Mutational analysis of a nanobody against a DUF1033 family protein

The target is a DUF1033 family protein from Bacillaceae: MENNWKVIITKSDVEPWWFFENWEEDIEKQWTCPTKEEAVEKFIEELKICKEKYPSIKHKNFTTVAFWNPEEIEFCVACDDDLQIYHGLILMENEKPLLIEGENSLLLEIQKLLKG

The starting binder is a nanobody, numbered sequentially along its chain: EVQLVESGGGVVQPGGSLRLSCVASRITFKLYYIAWYRQTPGNQRDWLATIFARRGEAYADSVKGRFTVSRDNAKNTVYLQMNSLRPEDTALYYCRDEMTDYWGQGTLVTVSS

Predicted complex (target, then binder):
Amino acid sequence: MENNWKVIITKSDVEPWWFFENWEEDIEKQWTCPTKEEAVEKFIEELKICKEKYPSIKHKNFTTVAFWNPEEIEFCVACDDDLQIYHGLILMENEKPLLIEGENSLLLEIQKLLKG
Amino acid sequence: EVQLVESGGGVVQPGGSLRLSCVASRITFKLYYIAWYRQTPGNQRDWLATIFARRGEAYADSVKGRFTVSRDNAKNTVYLQMNSLRPEDTALYYCRDEMTDYWGQGTLVTVSS
Repeated sequence: MENNWKVIITKSDVEPWWFFENWEEDIEKQWTCPTKEEAVEKFIEELKICKEKYPSIKHKNFTTVAFWNPEEIEFCVACDDDLQIYHGLILMENEKPLLIEGENSLLLEIQKLLKG
Repeated sequence: EVQLVESGGGVVQPGGSLRLSCVASRITFKLYYIAWYRQTPGNQRDWLATIFARRGEAYADSVKGRFTVSRDNAKNTVYLQMNSLRPEDTALYYCRDEMTDYWGQGTLVTVSS
């Protein structure tokens, strides 16, 4: 059984780590990578791009990250109100966010980028 | 700036019920992205439930089926209805505005026989 590694970018009114039913409809871009290392490198590349592009960032367990601009809102007719738009970045292994363990230097770089 | 005040805590027997309230004071405050957490001494705060704008609610597995989050916009209040309470539910309960990272002061729930 081969592992599947993906890097996914979403646009949604919720953070990317909730995985509500039909969350895949929020995907704007994705990359399927042949190796874990390639997926991690792509994730880091996109993480750096998004860190420079958006003023706000938070994450859950390092591999699901939400970026936003407080001024990027969209009116929700059903809510009669504006909703915050989040840009999500996900590093996936076999349909779940990759769990960071061990001392791999690329995984440590992810941790440093999200701490600081 | 958001001010959140929790209430409704108390002492209850196992199997009992309590309803916690989280009252928000800002006029433009949206009652979306309000979460409930709980904390026992020496531990990190555990996420329990969140109410969303369009997606409904989400629950931690430990409370799914027993706890329900809801809101009443007229009262600027988010509720946590807690049913089938167990001794391990004893904790200080907080509401949090996930957008501003503001916490309330907490309300104590004790479940004891």

All structures and binding outcomes described here are computed rather than measured.

The first trial combines Y32Q and Y33W in the binder's CDR1. Tyr32 grazes target Cys79, while Tyr33 rests on target Val14 and hydrogen-bonds to the Asp13 backbone. Introducing both brings a decline in predicted binding. The variant cannot be placed reliably, so the cause is unclear, and the starting design remains the parent, the best so far.

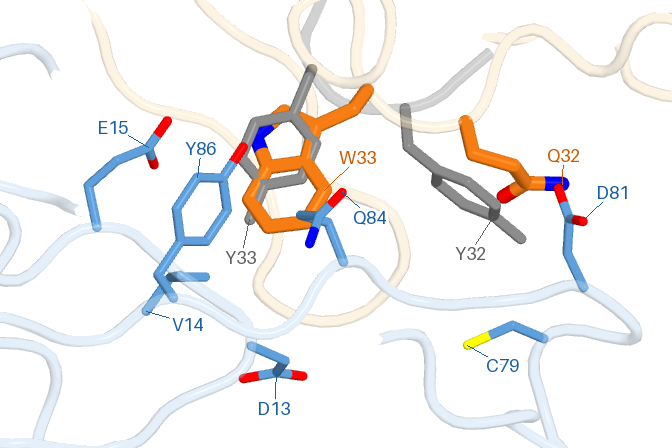
Y32Q and Y33W near target Asp13, Val14 and Cys79, with old side chains gray, new ones orange and target residues blue. In every panel, a dashed line is a polar contact in that particular model; the discussion ignores those that don't recur across predictions.

The next trial pairs K30E with R55D. Binder Lys30 lies against target Asp81; Arg55, in CDR2, salt-bridges target Asp13 and Asp26, hydrogen-bonds to Ser12 and touches Val14 and Phe20. In the prediction, the pair appears to compromise binding severely and is discarded. No dependable pose emerges, but both charge reversals plausibly bring repulsion from the target's aspartates.

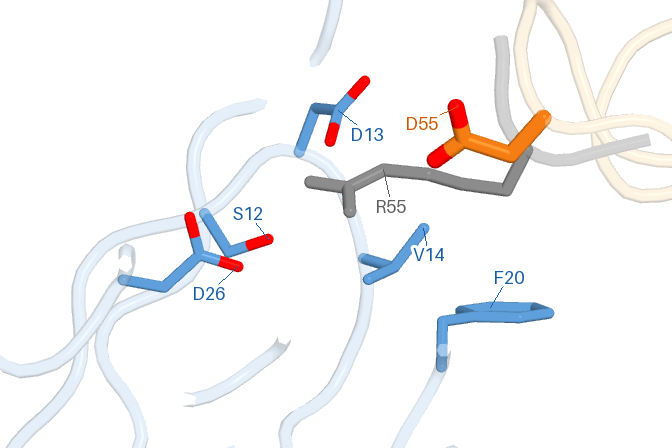
R55D, overlaid on the parent's pose, near target Ser12, Asp13 and Asp26.

Y33L and R54Y replace binder Tyr33, beside target Asp13 and Val14, and binder Arg54, which salt-bridges Asp13 and touches target Leu83. Computed against the parent, the outcome is strongly negative for binding. Lost polar bonds to Asp13 may be responsible, though the pose is uncertain.

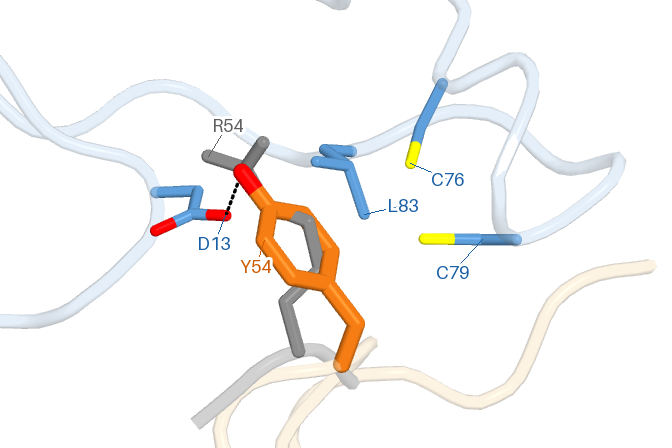
R54Y near target Asp13, Cys79 and Leu83.

R55G and A58N remove the binder's Arg55 side chain from target Asp13 and Asp26 and enlarge its Ala58, which touches target Trp18. Making both changes lowers predicted binding. The model gives no trustworthy placement, but glycine cannot supply the salt bridges.

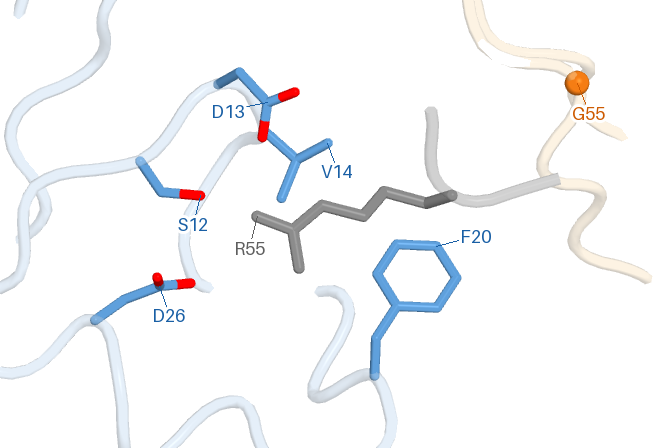
R55G, overlaid on the parent's pose, near target Asp13, Phe20 and Asp26.

A53V and A58R enlarge two CDR2 residues: Ala53, which just reaches target Cys79 and Leu83, and Ala58, on target Trp18. According to the model, they appear to boost binding, and the variant becomes the parent. Val53 sits against target Asp81 and Leu83, and Arg58 spans Trp18 and Phe20. Hydrogen bonds also form from binder Tyr33 to Trp18 and from the binder's Glu98 backbone to target Lys58. Fuller packing probably helps, though neither mutation can be credited alone.

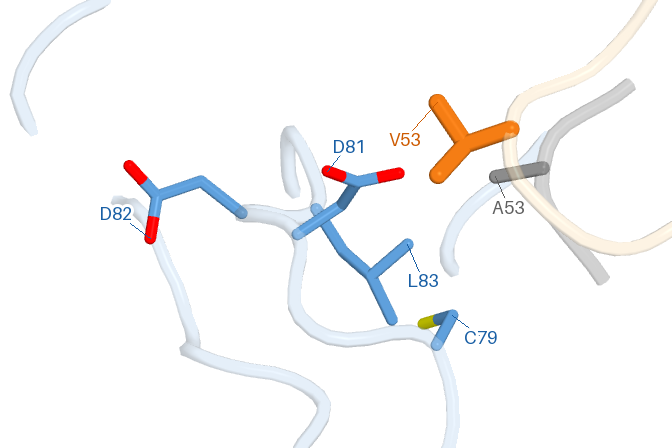
A53V near target Cys79, Asp81 and Leu83.

Y33Q and M99H follow. Binder Tyr33 now hydrogen-bonds to target Glu15 and Trp18 and touches Tyr86, while Met99, in CDR3, rests on target Gln84. The computed outcome is positive for binding, and both are kept. Gln33 retains the Glu15 bond, His99 contacts Gln84 and Tyr86, and binder Lys30 gains a salt bridge with target Asp81. A polar ring may suit position 99, but its contribution is not isolated.

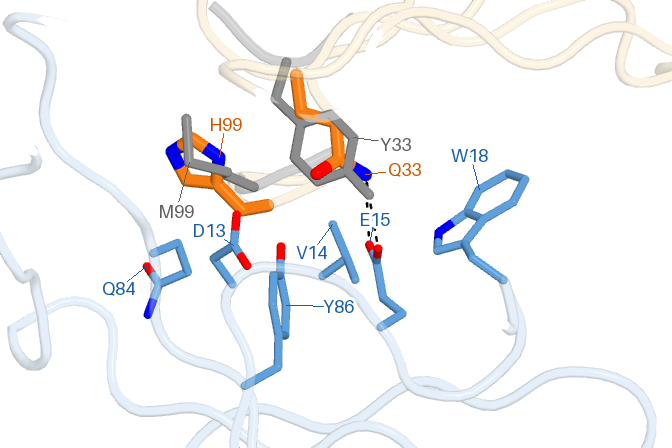
Y33Q and M99H near target Glu15, Trp18, Gln84 and Tyr86.

R55T alone shortens the binder residue that pairs with target Asp13 and Asp26 and covers Val14 and Phe20. Introducing it produces a large decline in predicted binding. Thr55 keeps only Phe20, and binder Thr50 loses target Trp18. The position seems to need arginine's charge and reach.

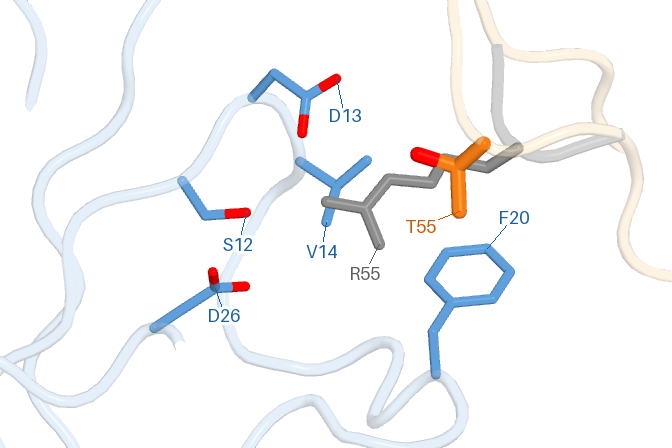
R55T near target Asp13, Val14, Phe20 and Asp26.

Y32G and E98D alter binder Tyr32, now against target Asp81 and Asp82, and binder Glu98, which holds target Lys58 by a salt bridge and a backbone hydrogen bond. In the model, the pair appears to strengthen binding and is carried forward. Gly32 has no stable contact, and Asp98 keeps the backbone bond but loses the salt bridge and approaches the like-charged target Glu15. These local changes do not explain the gain; glycine may let CDR1 settle, since Lys30 now lies against Asp81.

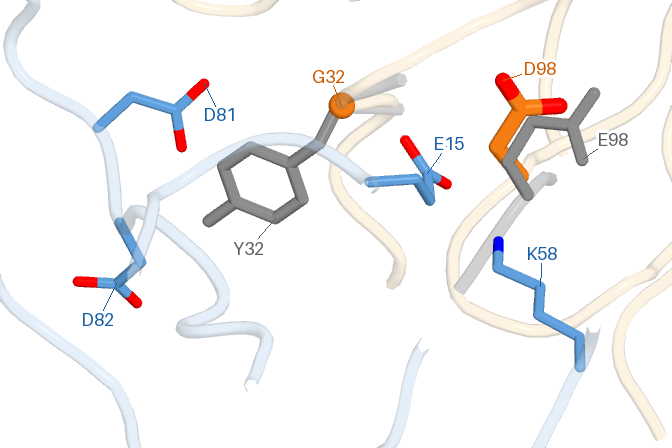
Y32G and E98D near target Glu15, Lys58, Asp81 and Asp82.

L31K and R54Y change binder Leu31, which skims target Asp81, and binder Arg54, which salt-bridges target Asp13 and touches Cys79 and Leu83. Computed against the parent, the result is negative for binding. Lys31 meets Asp81, and Tyr54 preserves the packing but offers Asp13 a neutral hydrogen bond. The missing charge is a likely cause, consistent with the earlier R54Y variant.

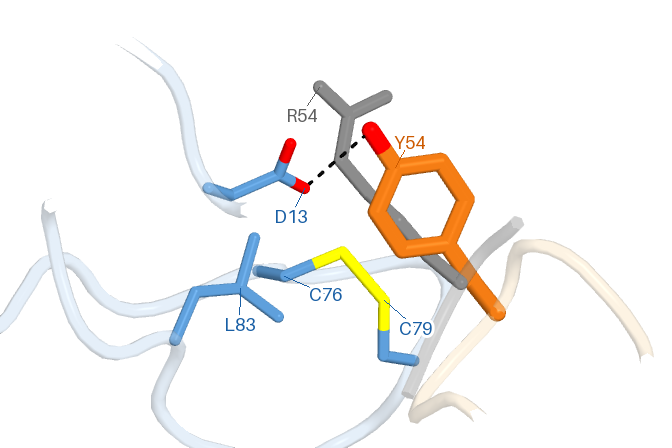
R54Y beside target Asp13, Cys76, Cys79 and Leu83.

F52L and R55M replace binder Phe52, seated on target Val14, Trp18 and Phe20, and binder Arg55, the partner of target Asp13 and Asp26. With both introduced, predicted binding falls sharply. Each new side chain reaches only Phe20. New bonds from framework Arg71 and Asn73 to target Asp81 and Asp80 apparently cannot offset the lost packing and charge.

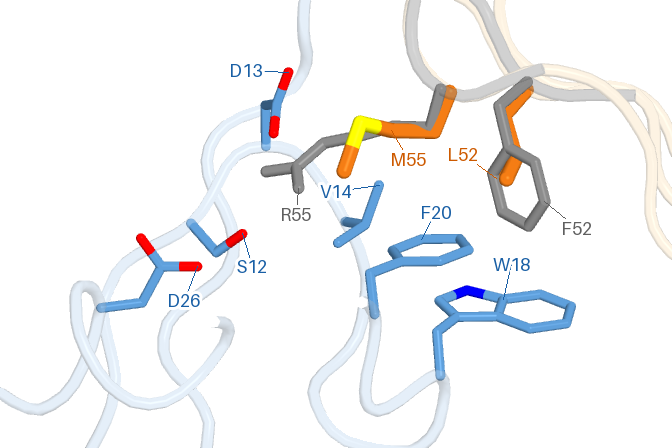
F52L and R55M near target Asp13, Val14, Trp18 and Phe20.

H99Y exchanges the binder ring resting on target Gln84. By the prediction, it appears to boost binding, and it joins the parent. Tyr99 keeps that contact and hydrogen-bonds to the target backbone at Asp82 and Gln84, probably because its hydroxyl reaches farther than histidine can. In CDR1, Lys30 gains a salt bridge with target Asp80 and the Leu31 backbone bonds to target Asp81.

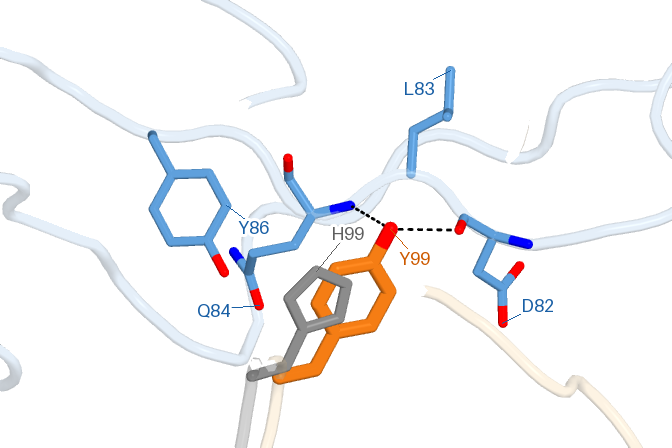
H99Y near target Asp82, Gln84 and Tyr86.

R58I replaces a binder arginine that covers target Trp18 and Phe20 and hydrogen-bonds to the Trp18 backbone. The computed comparison is unfavorable for binding. Ile58 touches both rings but cannot make the bond, and CDR1 contacts rearrange. Hydrophobic contact alone seems insufficient here.

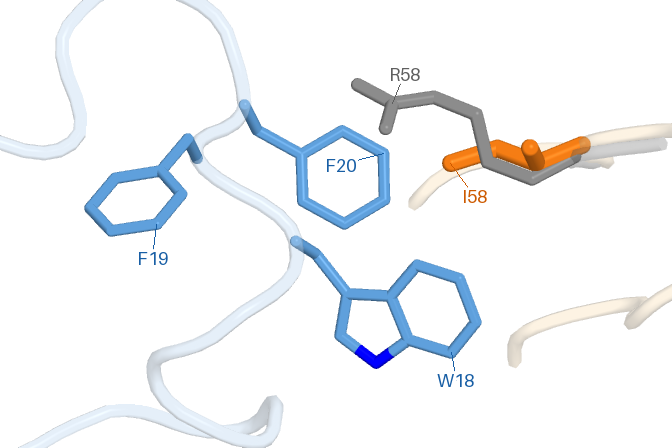
R58I near target Trp18, Phe19 and Phe20.

L31H and R58T alter binder Leu31, whose backbone bonds to target Asp81, and the same Arg58 on Trp18 and Phe20. Introducing them weakens predicted binding. His31 keeps its bond and adds packing, whereas Thr58 loses Phe20 and the Trp18 hydrogen bond. Given the isoleucine result, position 58 is the likelier cause.

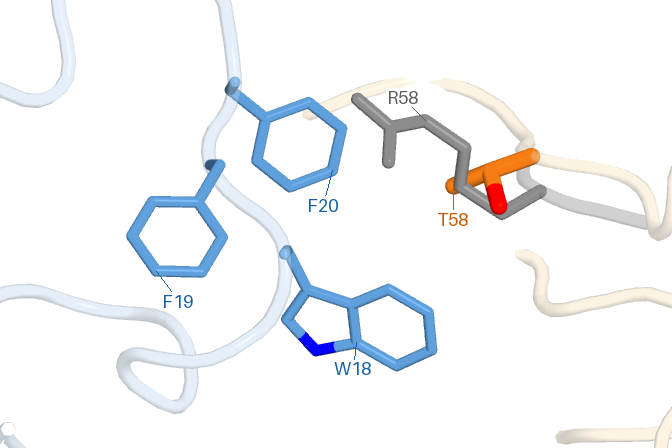
R58T near target Trp18, Phe19 and Phe20.

F29Y adds a hydroxyl to binder Phe29, which has no lasting contact with the target. In the model, it appears neutral for binding, and the parent stands. Tyr29 is equally unengaged, presumably why little changes.

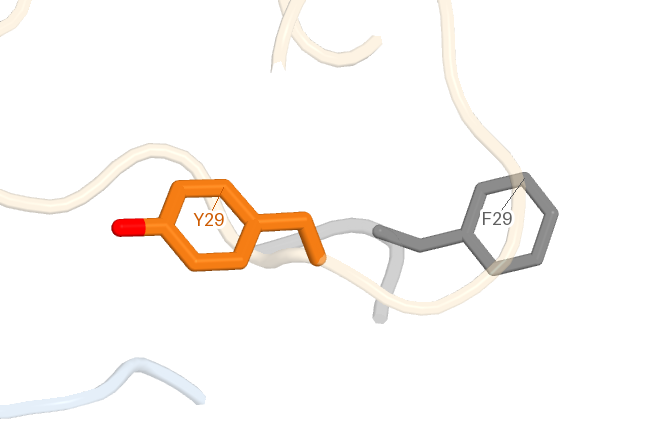
F29Y, with no target residue close enough to draw.

F52L and Y99H shrink binder Phe52, on target Val14, Trp18 and Phe20, and binder Tyr99, bonded to the target backbone. The computed outcome is strongly negative for binding. Leu52 retains its neighbors, while His99 trades the backbone bonds for one to target Tyr86. Undoing H99Y probably accounts for some of the loss, and leucine may cover the aromatic patch less well.

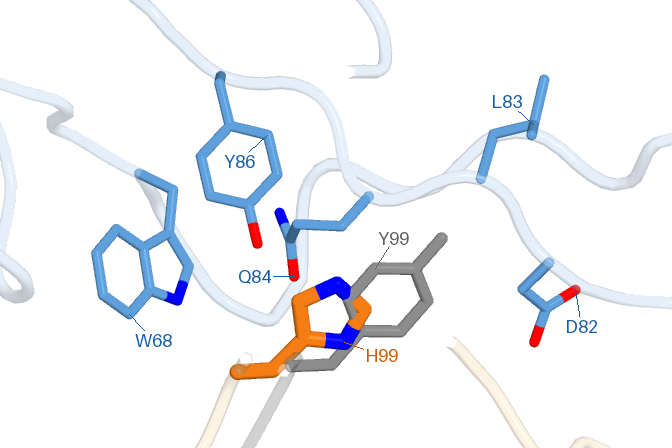
Y99H near target Asp82, Gln84 and Tyr86.

Y99F removes only the hydroxyl from binder Tyr99, which bonds to the backbone of target Asp82 and Gln84. Making this change reduces predicted binding. Phe99 still rests on Gln84, but the hydrogen bonds vanish, as does binder Lys30's salt bridge with target Asp80. This suggests that the hydroxyl itself matters.

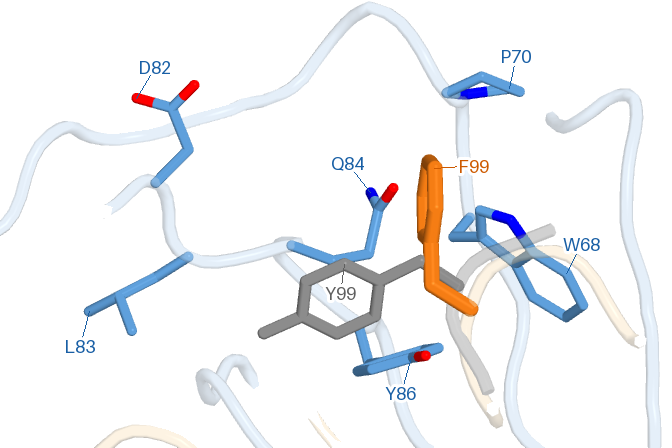
Y99F near target Asp82, Leu83 and Gln84.

L31I and F52W modify binder Leu31, backbone-bonded to target Asp81, and binder Phe52, on target Val14, Trp18 and Phe20. As modelled, they appear to compromise binding greatly. Trp52 keeps the same neighbors, but Ile31 only brushes Asp81, and binder Lys30 and Gly32 lose bonds to target Asp80 and Asp81, respectively. Either branching near the backbone or the bulkier ring could displace CDR1.

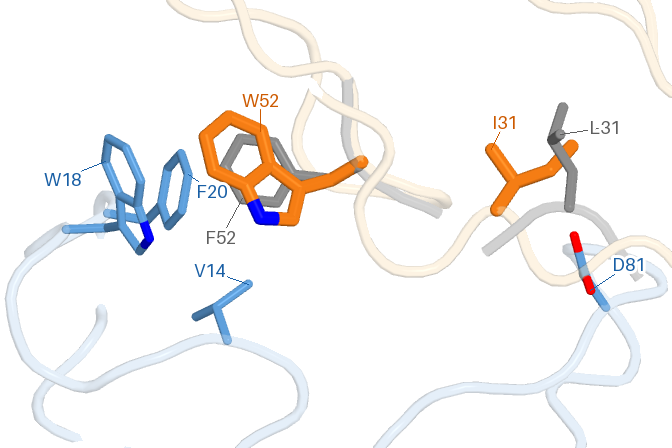
L31I and F52W near target Val14, Trp18, Phe20 and Asp81.

R55H and D98L replace binder Arg55, salt-bridged to target Asp13, and binder Asp98, which lies near target Glu15 and bonds through its backbone to Lys58. Computed against the parent, the outcome is negative for binding. His55 keeps the packing but makes a hydrogen bond in place of the salt bridge, and Leu98 loses the Lys58 bond. These losses seem to outweigh any relief of charge repulsion.

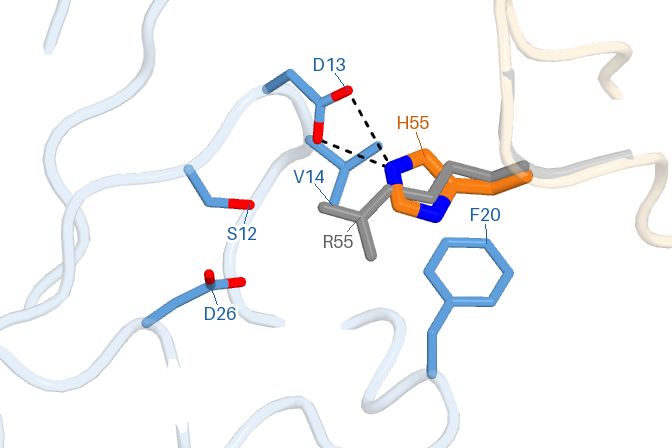
R55H near target Asp13, Val14 and Phe20.

The best design carries Y32G, Y33Q, A53V, A58R, E98D and M99Y. Its interface is modelled with confidence, and it is predicted to bind far better than the start.

Its sequence is: EVQLVESGGGVVQPGGSLRLSCVASRITFKLGQIAWYRQTPGNQRDWLATIFVRRGERYADSVKGRFTVSRDNAKNTVYLQMNSLRPEDTALYYCRDDYTDYWGQGTLVTVSS

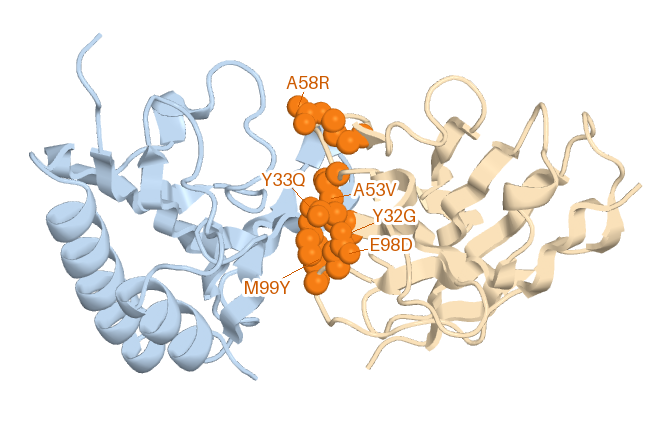
The final complex, with the target pale blue, the binder pale orange and side chains that differ from the start as orange spheres.

The predictions favor a binder that meets this acidic surface with positive charge: arginines at 54 and 55 for target Asp13, and Lys30 and Arg71 for target Asp80 and Asp81. The target's hydrophobic patch of Val14, Trp18 and Phe20 is best served by phenylalanine at binder position 52 and by arginine at 58, which both packs and hydrogen-bonds. At binder position 99 they favor tyrosine, whose hydroxyl can reach the target backbone. Binder Gly32, Gln33, Val53 and Asp98 are supported only as members of paired mutations.

The predictions disfavor removing or reversing the CDR2 charges, above all at 55, and giving up hydrogen bonds for purely hydrophobic contact at 58 or 99. They also caution, on the evidence of paired mutations, against resizing Phe52 or pulling the CDR1 backbone away from target Asp81.